Minibinder mutations against a Deinococcus DsbD N-terminal domain-containing protein

Target, the thiol:disulfide interchange protein DsbD N-terminal domain-containing protein from Deinococcus (possibly a single domain of it): MRPLPLLLAPLLLSAGVAGATPLTVEVRFDLHGVLVNRAAPSALTLHGPGRAPLPVRLSGPASVTHPESFGLLLPVRVTLPAAPAGELRLRGPLFVCGLRERVCRRVDLNLPVPVTAGAARVTVTDADLAPRRSLWPGR

Starting binder, 64 residues: MNEEEKKDFELYITYKEKDGKFKFLGIDLDNVSLKEVKEIVDEIDKILKKNGMELRSFFPHIKD

Co-folded model of the target and the binder:
Amino acid sequence: MRPLPLLLAPLLLSAGVAGATPLTVEVRFDLHGVLVNRAAPSALTLHGPGRAPLPVRLSGPASVTHPESFGLLLPVRVTLPAAPAGELRLRGPLFVCGLRERVCRRVDLNLPVPVTAGAARVTVTDADLAPRRSLWPGR
Amino acid sequence: MNEEEKKDFELYITYKEKDGKFKFLGIDLDNVSLKEVKEIVDEIDKILKKNGMELRSFFPHIKD
């Protein structure tokens, strides 16, 4: 008799973490005051202990008024084989402009992604993309 | 903060080509002031316009 499904055993061994259940990570964007540029090299990744960074691909329709930017960033779902043993983080550069600005900024995100009950969600907001240092000071 | 202080920058620009497509260019500008970066952006804008293109946005970033 073949007593054990091999699929369950590899998941437990490969994870090295408390949960053996696959984790779906959802990255959402709730942006009202800024646009992410689609021509510049914005690149987000998920980082967790004991794993290679996993890319989060940005997608969505272009803005009608600012076609070099996304008008709407669609949610991104990424599946991990198991919940990480430590903190999951969303990292990387986004190139963002205010709605009426040509002077734009690179924002290096480093957001915690909380894991609750087998799910993980993070929403990137205008506040997360606010300038930390002004290169084009207005005073 | 000090526009005269020399720093190393990555300057990214996005622009619209004659064919209507959006393009990206990254430029390393080492040992320059923010004032010089602003002047460089102004010259890039003039060159693009003269060649039937359009500067859309620029992203000055100080390298660590």
């Amino acid at each position: 008799m073949r007593p054990l499904p091999l699929l369950l055993a590899p998941l437990l061994l490969s994870a090295g973490v408390a949960g053996a259940t696959p984790l779906t990570v959802e990255v959402r964007f709730d942006l009202h005051g800024v646009l992410v540029n689609r021509a510049a090299p914005s690149a987000l990744t998920l980082h967790g202990p004991g794993r290679a960074p996993l890319p989060v691909r940005l997608s969505g329709p272009a803005s009608v008024t600012h076609p070099e930017s996304f008008g709407l960033l669609l949610p991104v779902r990424v599946t991990l084989p198991a919940a990480p043993a430590g903190e999951l983080r969303l990292r990387g550069p986004l190139f963002v402009c205010g709605l009426r600005e040509r002077v734009c900024r690179r924002v290096d995100l480093n957001l915690p992604v909380p894991v609750t009950a087998g799910a993980a969600r993070v929403t990137v907001t205008d506040a997360d993309l606010a300038p930390r240092r002004s290169l084009w000071p207005g005073r | 903060m000090n526009e005269e202080e020399k720093k190393d920058f990555e300057l990214y620009i996005t622009y619209k080509e004659k064919d209507g497509k959006f393009k990206f260019l990254g430029i390393d500008l080492d040992n320059v002031s923010l004032k010089e970066v602003k002047e460089i952006v102004d010259e890039i804008d003039k060159i693009l316009k003269k060649n039937g293109m359009e500067l859309r946005s620029f992203f000055p970033h100080i390298k660590d």

All structures and binding outcomes here were predicted by computation, and none was measured.

1. P60→A replaced a proline in the binder's third strand that rested against target L135 and W136. With this mutation in place, predicted engagement of the target was far worse than for the baseline, the starting design. No reliable bound arrangement emerged. Alanine probably lacked both the ring's nonpolar surface and its restraint on the backbone.

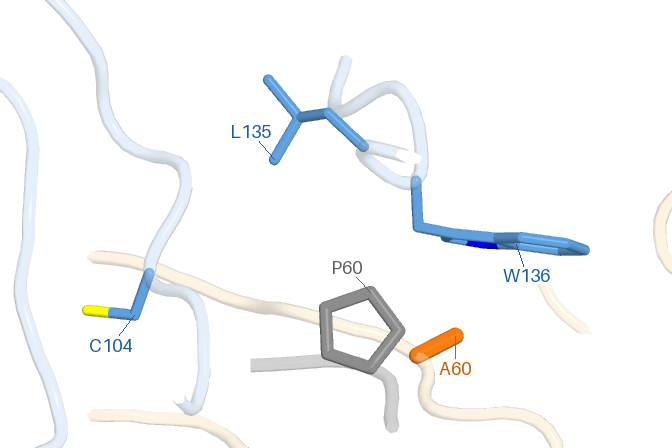
P60→A beside target C104, L135 and W136, with the old side chain in gray, the new one in orange and target residues in blue. In every panel, a dashed line is a polar contact in that particular model; the discussion ignores those that don't recur across predictions.

2. F22→L and F24→L shrank two aromatic residues in the binder's second strand. F22 had touched target P67 and E68, and F24 had touched target A40 and P41. According to the prediction, the pair made the binder worse at holding the target, and its placement became uncertain. Losing flat rings beside target prolines may have mattered, but the two effects could not be separated.

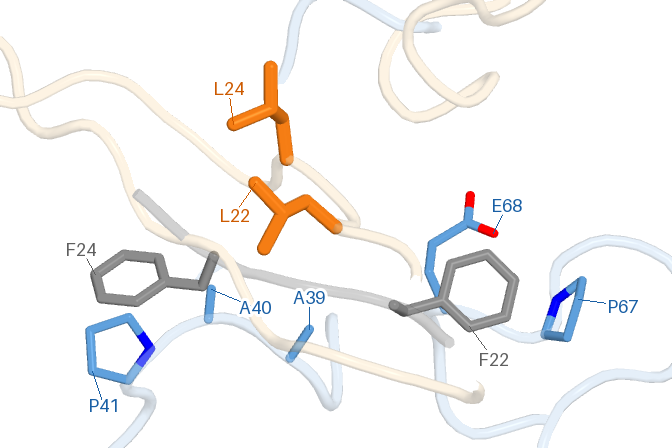
F22→L and F24→L, laid onto the earlier design's pose, near target A39, A40, P41, P67 and E68.

3. K23→G removed a second-strand side chain that grazed target A39, while P60→S replaced the binder's proline against target L135 and W136. The pair was evaluated for its effect on binding, and the computed call was unfavorable. The mutant could not be placed with confidence. This fitted a need for proline at 60, although glycine could also have loosened its own strand.

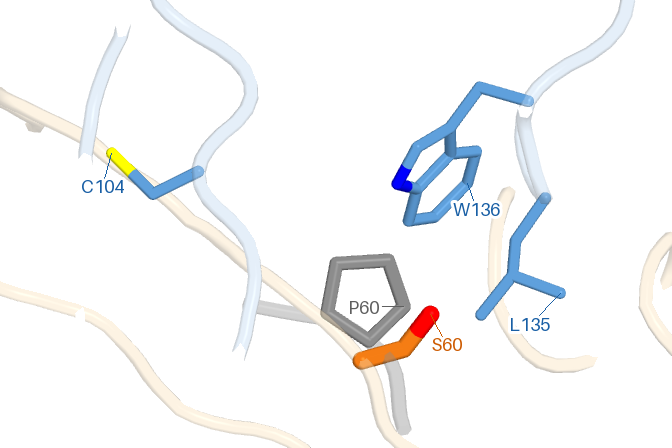
P60→S near target C104, L135 and W136.

4. F22→N put a small amide in place of the binder's ring against target P67 and E68. In the model, this mutant performed on par with the baseline and was not kept. N22 touched target A39 instead, and binder P60 gained contact with target V103. The ring at 22 appeared dispensable in this background.

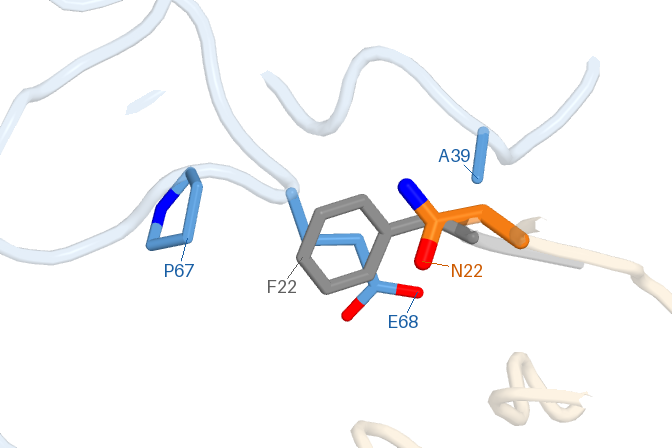
F22→N among target A39, P67 and E68.

5. F22→M swapped the same ring, next to target P67 and E68, for a flexible nonpolar chain. The predicted grip on the target neither tightened nor loosened, and the baseline stayed. Methionine preserved the phenylalanine's contacts, which may explain the tie. Elsewhere, binder S57 gained a hydrogen bond to target N37, and binder P60 slipped off target L135.

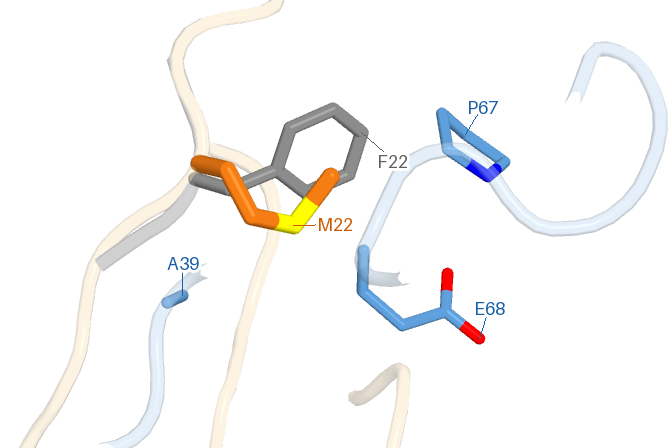
F22→M with target A39, P67 and E68.

6. V37→W enlarged a residue in the binder's helix that only brushed target W136. With tryptophan in place, the target was predicted to be engaged about as well as by the baseline, which was retained. The new ring made no consistent contact with the target, so its extra surface apparently went unused.

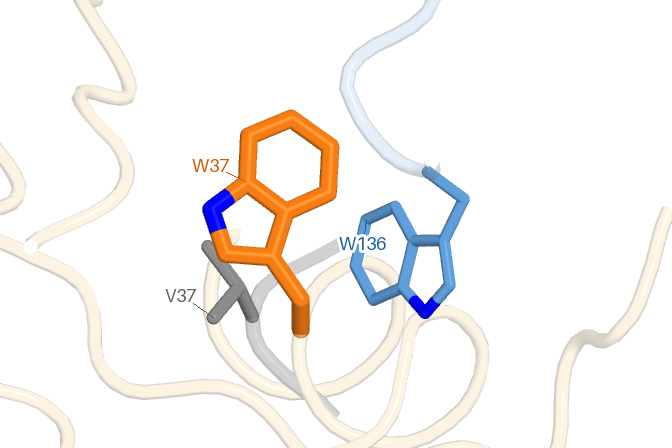
V37→W and target W136.

7. R56→W and F58→P altered the binder's third strand. R56 had formed a salt bridge with target E68. F58 had made backbone hydrogen bonds with target R102 and C104 and leaned on target R102, V103 and W136. According to the prediction, the pair left the binder worse at holding the target, with no dependable binding position. Either mutation could have been responsible: tryptophan cannot form the salt bridge, and proline has no backbone NH for strand pairing.

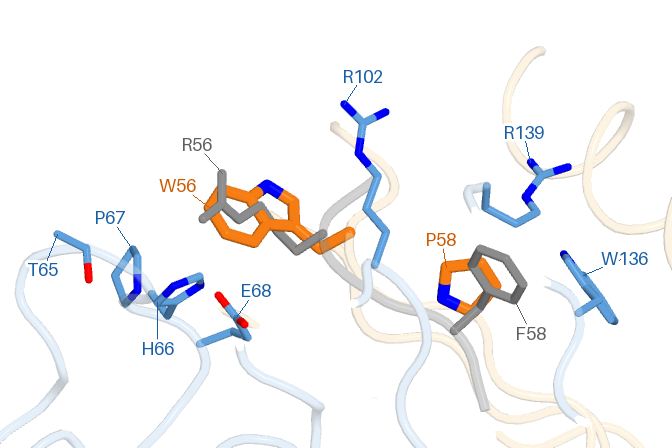
R56→W and F58→P near target P67, E68, R102 and W136.

8. F24→Y added a hydroxyl to the binder's ring on target A40 and P41. Evaluated for binding, the mutation received a favorable computed call, and this mutant became the baseline. Y24 kept the old contacts and also reached target A39. Tyrosine probably suited this loop because it preserved a flat face against the small alanine and proline side chains while extending a little further.

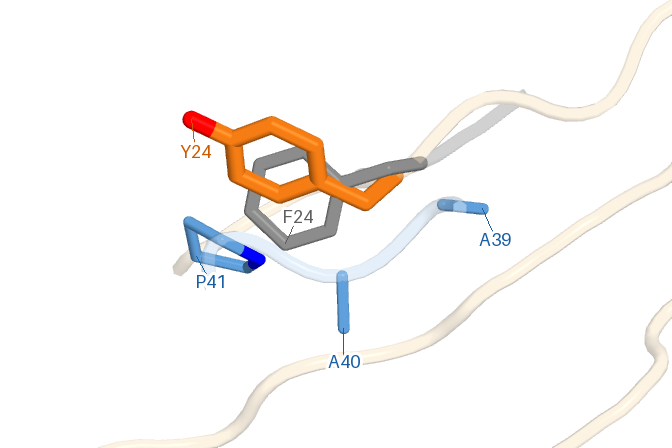
F24→Y against target A39, A40 and P41.

9. F59→W enlarged the third-strand residue of the binder that nestled among target N37, A40, F95, C97, C104 and R105. Against the target, the mutant was predicted to perform far worse than the baseline. It had no trustworthy bound arrangement. Phenylalanine was already closely surrounded, so the larger double ring probably did not fit.

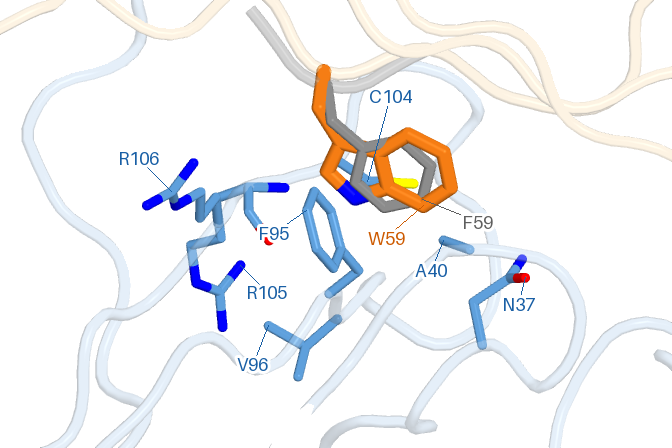
F59→W amid target N37, A40, F95, C104 and R105.

10. F22→Q placed an amide where the binder's ring met target P67 and E68, now with Y24 present. The modelled grip loosened, and the mutation was dropped. Q22 touched target A39 and E68 but not P67, and binder Y24 lost contact with target A40. Polarity alone was a poor explanation, since asparagine had been tolerated in the starting design. The longer amide may have disturbed the neighboring tyrosine.

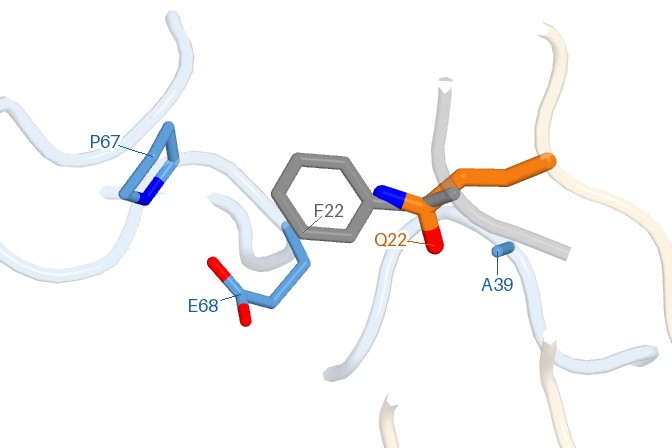
F22→Q beside target A39, P67 and E68.

11. Y24→V shortened the binder side chain that covered target A39, A40 and P41. With valine in place, predicted engagement was worse than for the baseline. V24 still touched the alanines but no longer reached P41, and binder T14 lost its contacts with target A39 and A40. An aromatic ring at 24 seemed both to cover the proline and to help seat nearby binder residues.

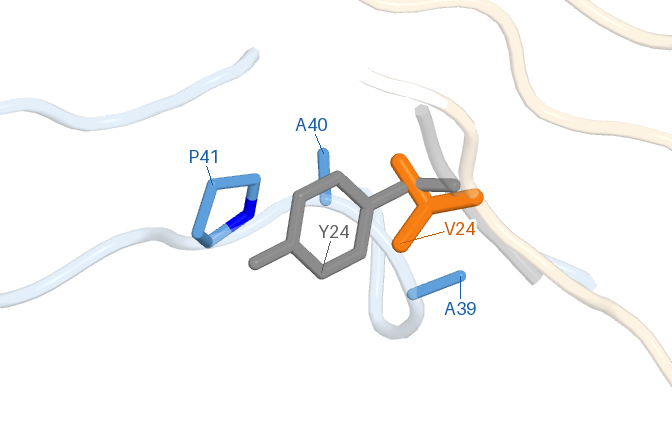
Y24→V at target A39, A40 and P41.

12. F22→K introduced a positive charge at the binder position next to target P67 and E68. According to the prediction, this made the binder far worse at holding the target. No convincing complex was obtained, despite the acidic E68 nearby, so there were no contacts to explain the drop. Repulsion from target R38 was one possibility, and would fit the milder results with uncharged replacements.

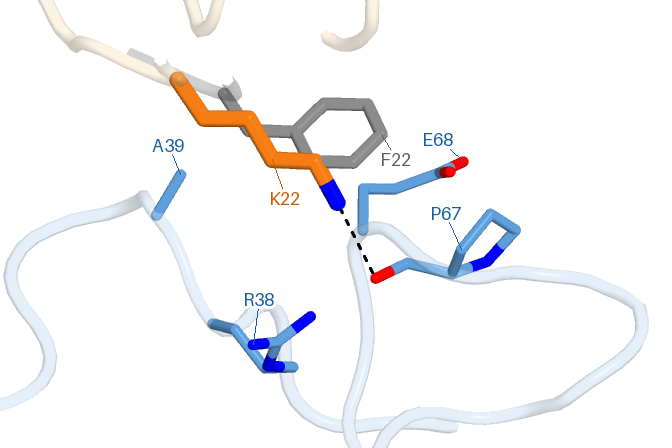
F22→K near target R38, A39, P67 and E68.

13. Y24→Q replaced the binder's ring on target A39, A40 and P41, while I62→W enlarged a third-strand residue that lightly touched target L135. The computed call on binding was strongly unfavorable, and the binder's position was unresolved. Loss of the ring at 24 was a plausible cause, in line with the valine result, but crowding by W62 could not be excluded.

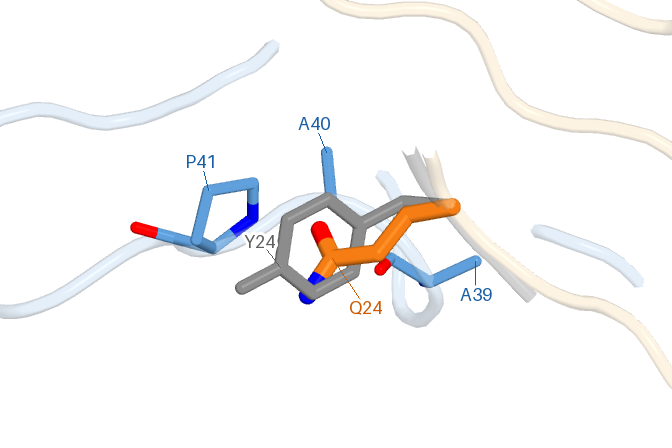
Y24→Q beside target A39, A40 and P41.

14. L34→F put a ring on the binder's helix where leucine had touched target L135 and W136. The mutant performed better than the baseline in the prediction and replaced it, carrying Y24 and F34 forward. F34 rested on L135, and binder P60 gained contact with target V103, but binder positions 34, 38, 58 and 60 all lost contact with W136. The contacts did not clearly explain the gain, though the larger side chain may have fitted better against L135.

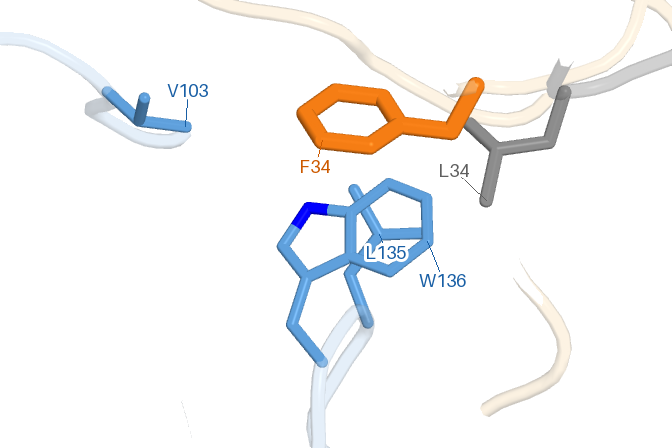
L34→F near target V103, L135 and W136.

15. L55→M and F58→I changed the binder's third strand. L55 had only skimmed target R102, whereas F58 had lain against target R102 and V103 and made backbone hydrogen bonds with target R102 and C104. The predicted grip tightened, and both mutations joined the baseline. M55 remained marginal, while I58 kept the backbone bonds and the V103 contact. Binder V37 and K38 gained contact with target W136, as did binder R56 with target E68. Isoleucine favors strands and may have let the helix settle closer, but neither mutation was tested alone.

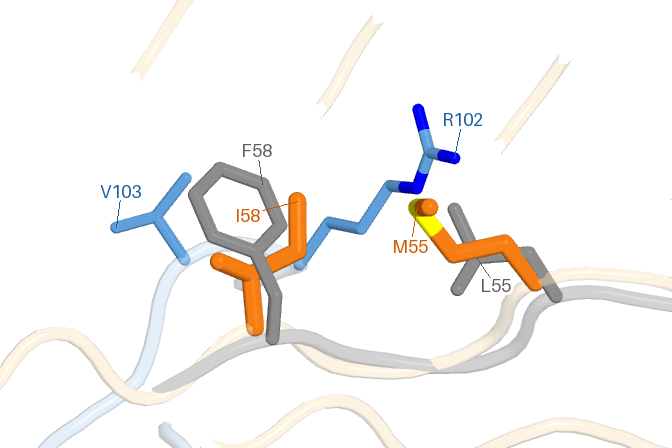
F58→I and L55→M beside target R102 and V103.

16. K7→R exchanged one positive residue for another in the binder's first strand, where lysine had no lasting target contact. With arginine in place, the target was predicted to be engaged about as well as before, and the baseline stood. R7 also stayed off the target, which probably explained the tie. Binder V37 lost its contact with target W136, and binder R56 and S57 loosened their contacts with target E68, at no clear cost.

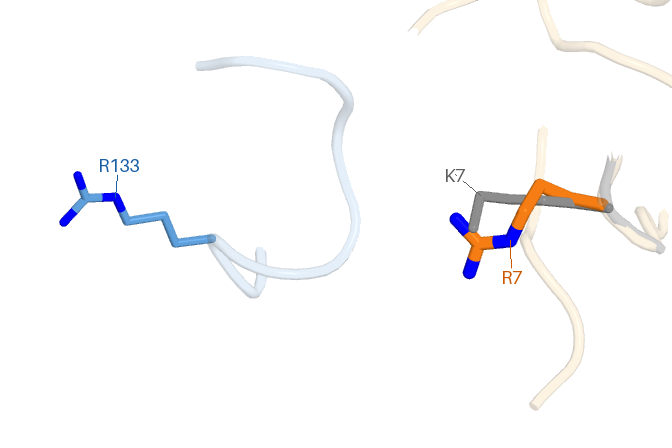
K7→R and target R133.

17. T14→N changed a first-strand residue of the binder that sat on target A39 and A40 and hydrogen-bonded to target E68. According to the prediction, the mutant was worse at holding the target, and it was not kept. N14 hydrogen-bonded to target N37 and touched E68, but left the alanines. Binder F34 gained contact with target P137, and binder I58 with target W136. However, the binder lost D45's salt bridge to target R102, S57's hydrogen bond to target E68 and F59's contact with target A40. Threonine's methyl and hydroxyl probably suited this partly nonpolar spot better than an amide did.

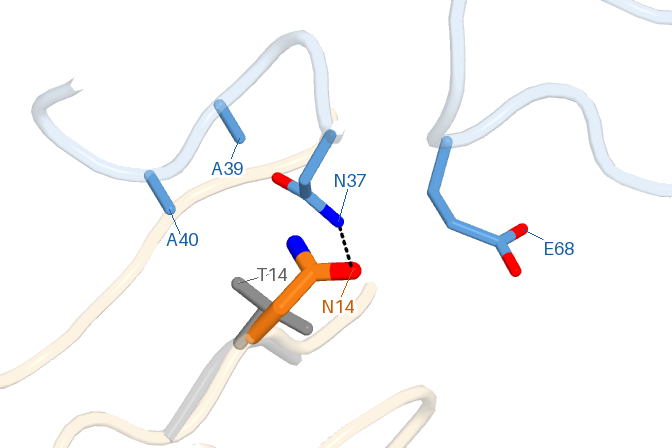
T14→N among target N37, A39, A40 and E68.

The best design overall was mutant 15, which carried F24→Y, L34→F, L55→M and F58→I. It had a confidently modelled interface and was predicted to bind far better than the starting design.

Final binder: MNEEEKKDFELYITYKEKDGKFKYLGIDLDNVSFKEVKEIVDEIDKILKKNGMEMRSIFPHIKD

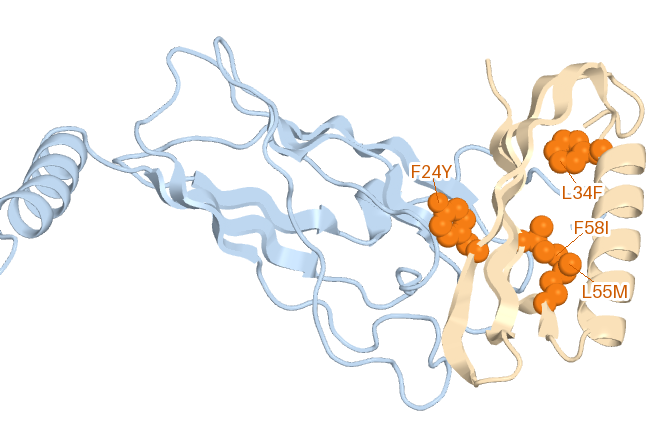
The whole final complex, with the target in pale blue, the binder in pale orange and side chains that differ from the start as orange spheres.

The predictions favored a binder whose third strand paired through the backbone at position 58 with target R102 and C104. Isoleucine served well there against target V103, in combination with M55. Next along the strand, they favored phenylalanine at 59, among target F95, C97, C104 and their neighbors, and proline at 60, against target V103 and W136.

On the target's A39–P41 loop, the preference was for an aromatic ring at binder position 24, ideally tyrosine, supported by threonine at 14. On the target's L135–W136 patch, it was for phenylalanine at binder position 34, with binder V37, K38 and I62 adding contact. The final model also retained salt bridges from binder E10 to target R106, binder D45 to target R102 and binder R56 to target E68, though none was tested in isolation.

The predictions argued against tryptophan at 59, alanine at 60, valine at 24, asparagine at 14, and lysine or glutamine at 22. Proline at 58, serine at 60, and leucine or glutamine at 24 were also suspect, but appeared only in double mutants.